Nanobody mutations against a UPF0033 domain

A tryptophan stands out in the chosen site on this UPF0033 domain-containing protein from Desulfobulbaceae. It lies on a mostly helical surface that mixes leucines and a methionine with lysines, arginines and an aspartate. All structures and effects on binding here are computed, and none is measured.

Target sequence: MSDFKVVADGVEATKVLDAKGLSCPMPLLRTKKEIGKLNSGDILQVDGTDPGSRNDLPGWCERTGHEYLGEKEESGYISFFIKKG

Starting nanobody: QVQLQESGGGLVQPGGSLRLSCTASESNLDDYVMGWYRQISGKERELVARINTFIDRIDYSDSVKGRFTITRDNTKNTVYLQMNSLKRGDTAVYYCNAEFLKDDEILNIWGQGTQVTVSS

This is the structural model for those sequences.
């Protein structure tokens, strides 16, 4: 079972965070830092290569009240989209 | 400046127990990763056990599963490592580590290390 939520077409990020090459917990830490700089409703795109992020980022969003919009697979990395709550 | 306060190391016989504790001096941490790594003489520092509060996950190295238990006291930013059924191969310097966001700065803090020696 590998059904991950796919982000809807047309979603545009307010900010892009480059987390490629980083491993747990750094993608989580960097995401928390960048979201803290945003306003409610802004969308953060997190680009990462840690496969654990596919579960970690949605889980963290659920705990913290941010909205996980889904992911988009790219060549060699995954873009994760998070709307600040 | 954030610091880690470690305690609990020492000398024990094989089969014995020790409890380590580690407290971050900073209050009001909400999400953090804290735990222990160890350095066996002549080897690289390796994960022993850690708590990731971002996602409520605890990780143990395979070599300590079933013998060591990590727990936390969220009100004090403290983690404890209960080490049971100690073996000679657990002899190492144990380092507390904490990673967290404070005042828009990502911190990666290490304790000074505590010696655990398992010998008859």
């Amino acid at each position: 079972m590998s059904d991950f939520k796919v982000v809807a077409d047309g979603v545009e990020a307010t900010k892009v965070l480059d987390a490629k090459g980083l491993s747990c917990p750094m993608p989580l830490l960097r995401t928390k830092k960048e979201i803290g700089k945003l306003n409610s409703g802004d969308i953060l795109q997190v680009d990462g290569t840690d496969p654990g992020s596919r579960n970690d980022l949605p889980g963290w969003c659920e705990r913290t009240g941010h909205e996980y919009l889904g992911e988009k697979e790219e060549s060699g990395y995954i873009s994760f989209f998070i709307k600040k709550g | 400046q954030v610091q880690l306060q470690e305690s609990g190391g020492g000398l024990v016989q094989p089969g014995g127990s020790l409890r380590l504790s580690c407290t971050a001096s900073e209050s009001n941490l909400d999400d953090y990763v804290m735990g222990w790594y160890r350095q066996i003489s002549g080897k690289e520092r390796e994960l022993v056990a850690r708590i990731n509060t971002f996602i409520d996950r605890i990780d143990y190295s395979d070599s300590v599963k079933g013998r060591f238990t990590i727990t936390r006291d969220n009100t004090k930013n403290t983690v404890y490592l209960q080490m049971n059924s100690l073996k000679r191969g657990d002899t190492a310097v144990y380092y507390c580590n904490a990673e967290f966001l404070k005042d828009d700065e990502i911190l990666n803090i290490w304790g000074q290390g505590t010696q655990v020696t398992v010998s008859s």

Numbering runs sequentially along each chain and follows no antibody scheme. Each design mutates the template, meaning the best binder so far.

1. With the template as the baseline, R57P sharply lowers predicted affinity. The binder's Arg57, in CDR2, forms a salt bridge with target Asp56, while the proline variant cannot be placed reliably on the target. Proline removes the charge, but it also restricts the backbone and lacks an amide hydrogen, so distortion of CDR2 is a plausible cause. The template stays.

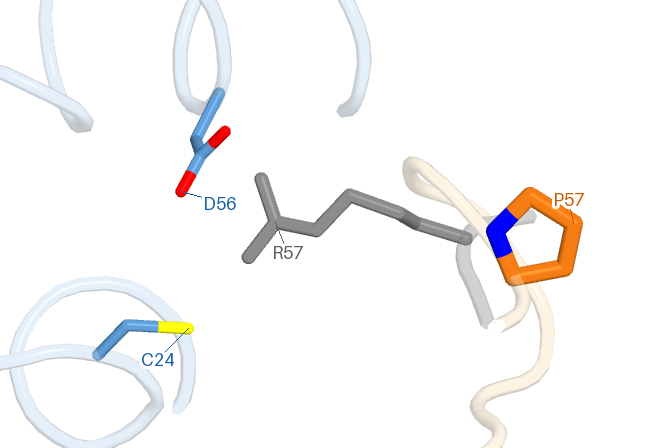
R57P overlaid on the template's pose near target Cys24 and Asp56, with the old side chain gray, the new one orange and target residues blue. Throughout, dashed lines are the polar contacts of just the one model drawn; some don't hold up in repeat predictions, and the text doesn't count them.

2. Next is I106R, which badly hurts predicted binding. In CDR3, Ile106 rests against target Met26, Leu29, Arg30 and Lys33; with arginine, no dependable pose emerges. Arginine and lysine have hydrocarbon stems that an isoleucine can lie along. The mutation probably spoils that nonpolar fit while bringing a positive charge close to two others.

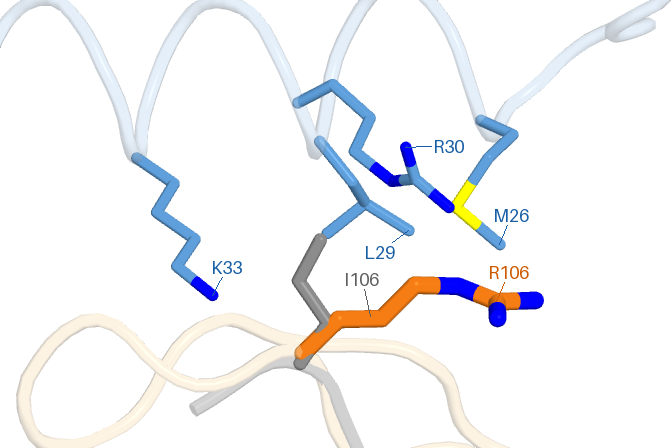
I106R overlaid on the template's pose, with target Met26, Leu29, Arg30 and Lys33.

3. When F54R is introduced, predicted binding declines steeply. The binder's Phe54, in CDR2, nestles among target Leu28, Leu29, Lys32 and Trp60, and its backbone hydrogen-bonds to Arg63. The variant has no trustworthy bound arrangement. A flexible, charged side chain seems a poor substitute for the ring in a largely hydrophobic patch flanked by positive charges.

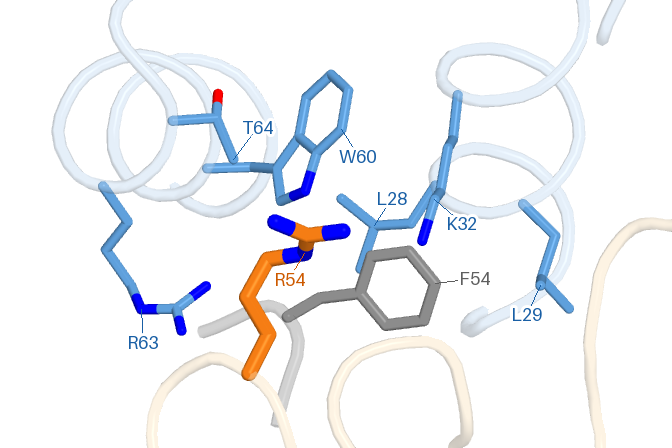
F54R overlaid on the template's pose, with target Leu28, Leu29, Lys32, Trp60, Arg63 and Thr64.

4. What F100G does to predicted binding is reduce it. This CDR3 position only grazes target Leu29, before and after, so the changes lie elsewhere. Binder Arg50 gains contact with target Cys24, but binder Asp30 and Asp31 lose their salt bridges to target Lys32, and Asp31 loses its hydrogen bond to Trp60. Phe100 may support the loop arrangement, which a flexible glycine would loosen.

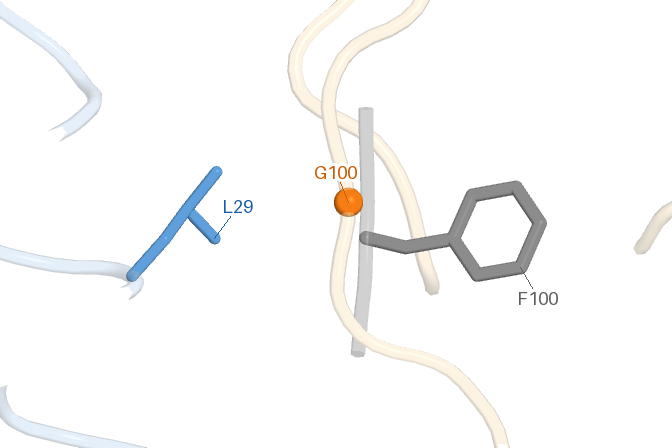
F100G beside target Leu29.

5. Against the template, N52P greatly lowers predicted affinity. Asn52 in CDR2 merely brushes target Cys24 and Leu28, whereas proline presses against Pro25 and the pose moves. Binder Asp31 now leans on target Leu29 and Lys32, and binder Phe54 reaches Pro25. However, Phe54 leaves Lys32, and the Asp30 salt bridge and the Asp31 hydrogen bond to Trp60 disappear. The new packing apparently cannot make up for the displacement.

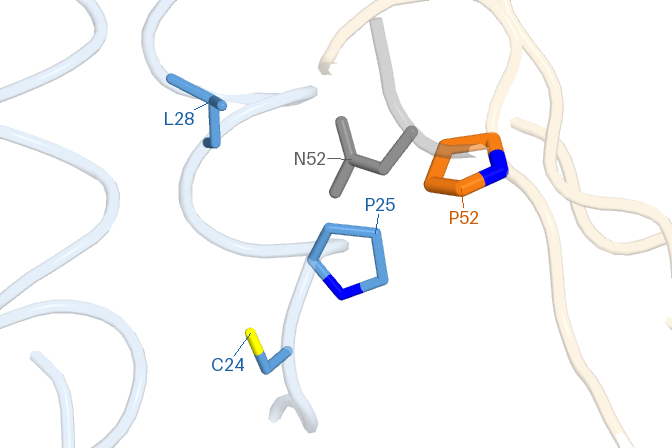
N52P with target Cys24, Pro25 and Leu28.

6. Consider D31S, which hurts predicted binding severely. The binder's Asp31, in CDR1, forms salt bridges with target Lys32 and Arg63 and hydrogen-bonds to Trp60. With serine, the pose becomes uncertain. A short, neutral hydroxyl can hydrogen-bond, but it is unlikely to replace a carboxylate serving all of these partners.

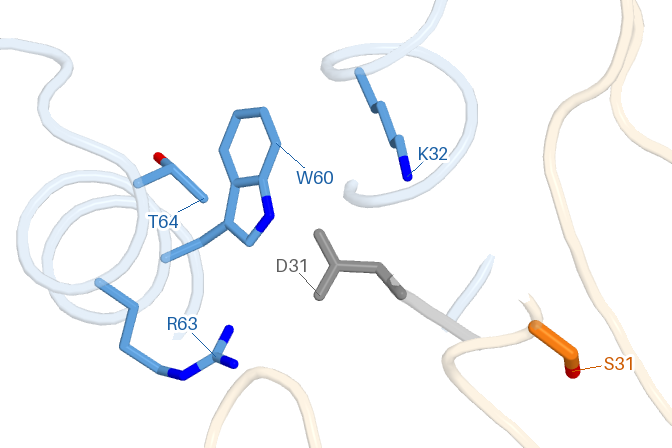
D31S overlaid on the template's pose, with target Lys32, Trp60, Arg63 and Thr64.

7. When D31Q is introduced, predicted binding falls far below the template's. Again the network with target Lys32, Arg63 and Trp60 gives way to an unreliable pose. Glutamine has more reach than serine and can both donate and accept hydrogen bonds, yet it too is neutral. Together, the two designs suggest that the negative charge matters, perhaps along with aspartate's exact length.

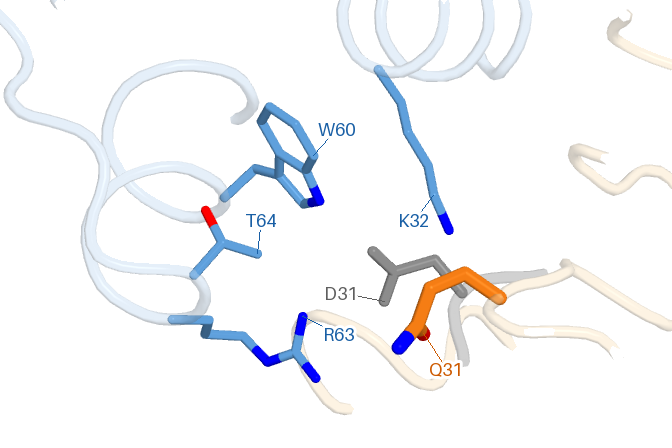
D31Q overlaid on the template's pose, with target Lys32, Trp60, Arg63 and Thr64.

8. What T53I does to predicted binding is essentially nothing. Thr53 in CDR2 has only marginal contact with target Arg63. The isoleucine variant makes a backbone hydrogen bond to it, and binder Asp31 settles against target Lys32. Both side chains are beta-branched and the new bond uses the main chain, so the threonine hydroxyl looks dispensable. With no clear gain, Thr53 is kept.

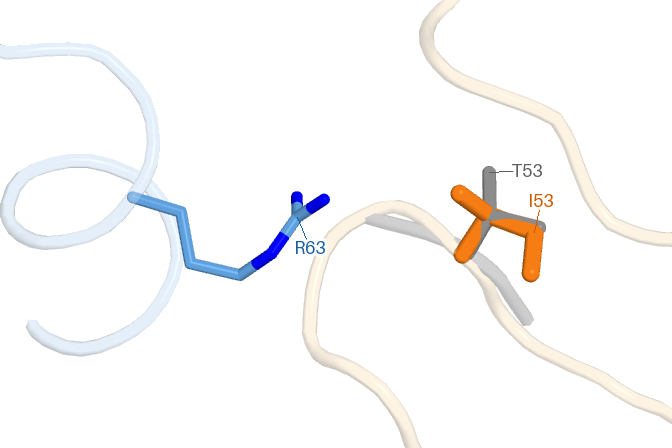
T53I beside target Arg63.

9. With the template as the baseline, R57L leaves predicted affinity about level. The salt bridge to target Asp56 goes and leucine finds no lasting partner, while binder Asp31 again packs against target Lys32. The bridge therefore seems to add little on balance, which points to backbone effects as the trouble with R57P. Arg57 stays.

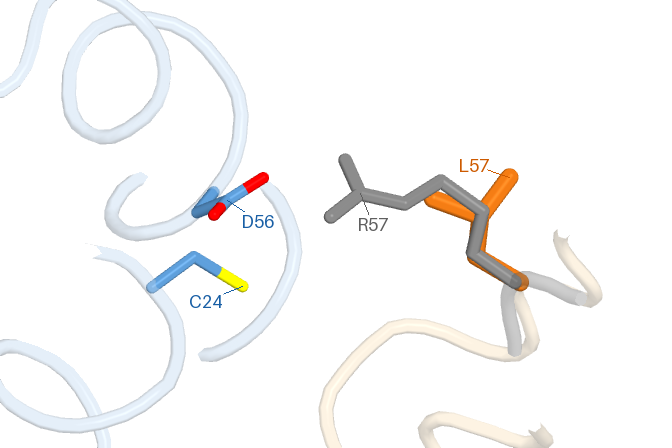
R57L near target Cys24 and Asp56.

10. Now take I55V, which helps predicted binding. Ile55 in CDR2 lies against target Asp56; valine keeps that contact and adds Trp60. Being a carbon smaller with the same branching, it may let the loop sit closer to the helix. Binder Asp31 also packs against target Lys32, but that happened in the last two designs without benefit. This design becomes the template.

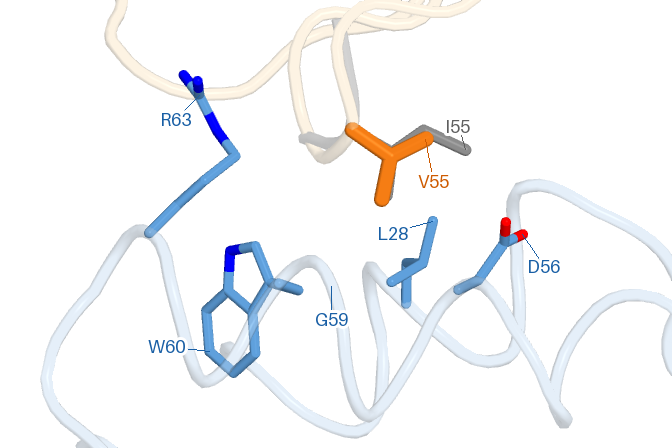
I55V with target Leu28, Asp56, Gly59, Trp60 and Arg63.

11. When E99I is introduced into the new template, predicted binding declines. Glu99 in CDR3 lies against target Pro25, and so does isoleucine. Across the interface, though, binder Asp31 loses its packing and salt bridge with target Lys32 and its hydrogen bond to Trp60. The branched side chain may seat the binder differently, disturbing CDR1.

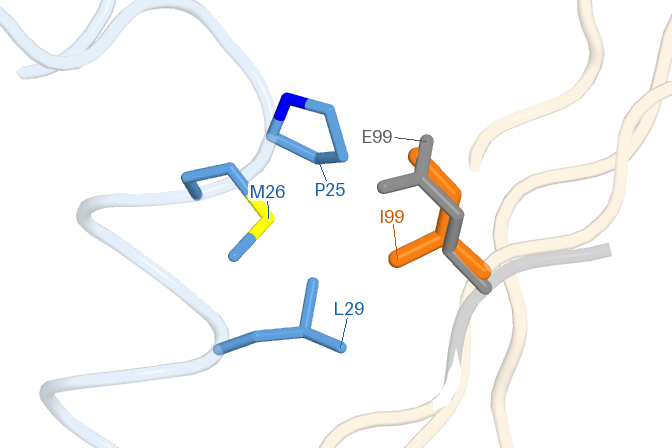
E99I with target Pro25, Met26 and Leu29.

12. What E99F does to predicted binding is weaken it. The ring extends this position's contact from target Pro25 to Met26 and Leu29, and binder Arg50 meets target Cys24. Yet binder Asp31 suffers the same losses as with isoleucine. Both hydrophobic replacements seem to unsettle that polar network, and extra local packing does not compensate. Glu99 is retained.

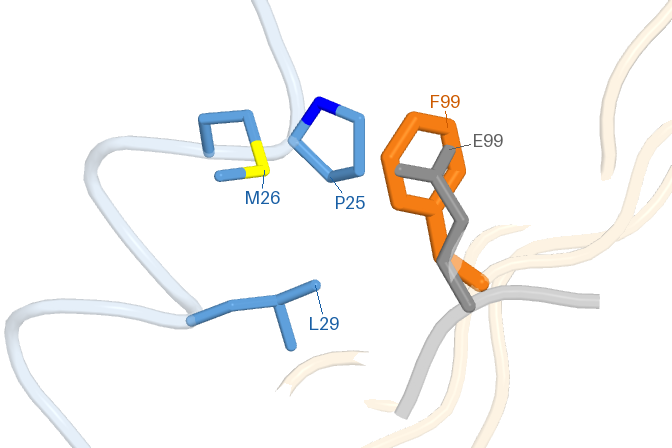
E99F with target Pro25, Met26 and Leu29.

13. Relative to the template, N28L raises predicted affinity. Neither asparagine nor leucine at this CDR1 position of the binder makes a persistent contact with the target, so the contacts do not explain the gain. An effect on the loop that carries Asp31 is conceivable but unproven. The template now holds I55V/N28L.

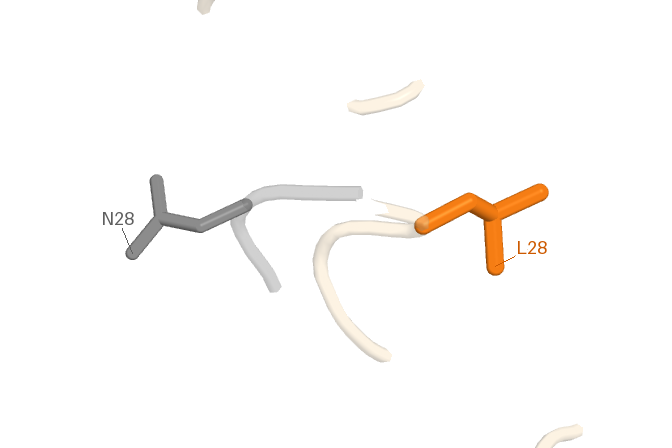
N28L with the previous binder overlaid on the new pose and no target residue near enough to draw.

14. Turn to F54L, which hurts predicted binding. Leucine keeps the contacts with target Leu28 and Leu29 and the backbone hydrogen bond to Arg63, but no longer reaches Lys32 or Trp60. Binder Val55 picks up target Leu28, while binder Asp31 loses its hydrogen bond to Trp60. Leucine appears to suit the patch better than arginine does, though it covers less of it than the aromatic ring.

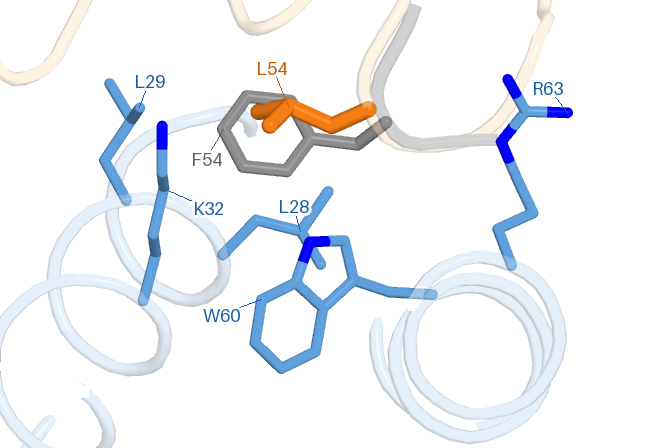
F54L with target Leu28, Leu29, Lys32, Trp60 and Arg63.

15. When I106N is introduced, predicted binding drops sharply. Asparagine holds on to target Leu29 alone, giving up Met26, Arg30 and Lys33. Since this neutral residue also fares poorly, charge repulsion need not be the whole story of I106R. The position most likely requires nonpolar bulk.

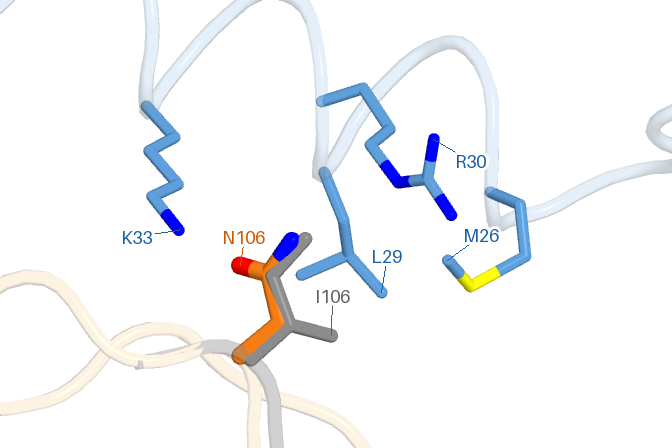
I106N with target Met26, Leu29, Arg30 and Lys33.

16. What L101E does to predicted binding is reduce it. Leu101 in CDR3 lies against target Lys32 and Lys33, whereas glutamate touches only Lys33 and forms no salt bridge. An acid might look well matched to two lysines, but their hydrocarbon stems are probably what this position meets. Leu101 stays.

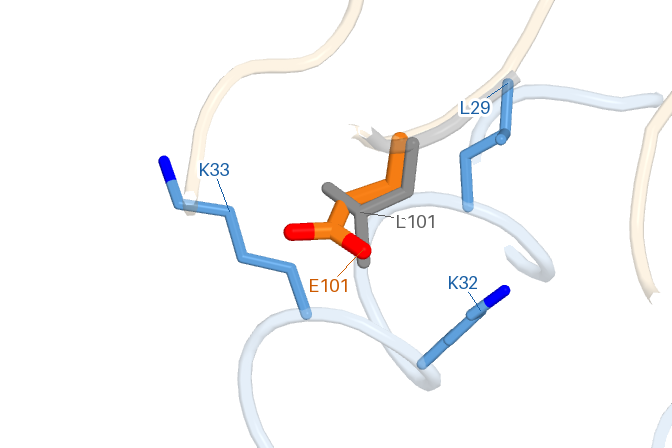
L101E with target Leu29, Lys32 and Lys33.

The best design overall is I55V/N28L. It is predicted to bind far better than the starting nanobody, and its interface is modelled with confidence.

Final nanobody: QVQLQESGGGLVQPGGSLRLSCTASESLLDDYVMGWYRQISGKERELVARINTFVDRIDYSDSVKGRFTITRDNTKNTVYLQMNSLKRGDTAVYYCNAEFLKDDEILNIWGQGTQVTVSS

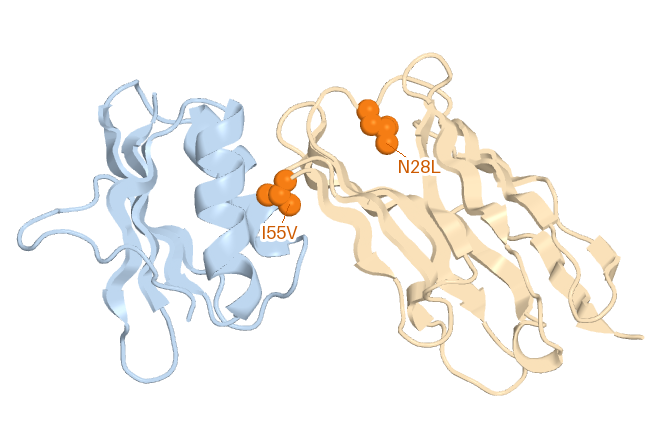
The final complex, with the target pale blue, the binder pale orange and the side chains that differ from the start as orange spheres.

The predictions favor an interface carried by three binder positions. Position 31 wants aspartate, linking target Lys32, Arg63 and Trp60. Position 54 wants an aromatic ring spanning target Leu28, Leu29, Lys32 and Trp60. Position 106 wants a hydrophobic side chain such as isoleucine across target Met26, Leu29, Arg30 and Lys33.

Around these, they favor a compact valine at binder position 55, which in the final model touches target Asp56, Gly59 and Trp60, and leucine at 101 along the target's lysines. Glu99, Phe100 and the binder's Leu28 are also preferred, apparently for indirect reasons. Binder positions 53 and 57 each tolerate the aliphatic residue tried.

The predictions argue against proline at binder positions 52 and 57, neutral replacements for Asp31, and polar or charged residues at 54, 101 and 106. They also discourage extra packing near target Pro25 when it costs Asp31 its bonds.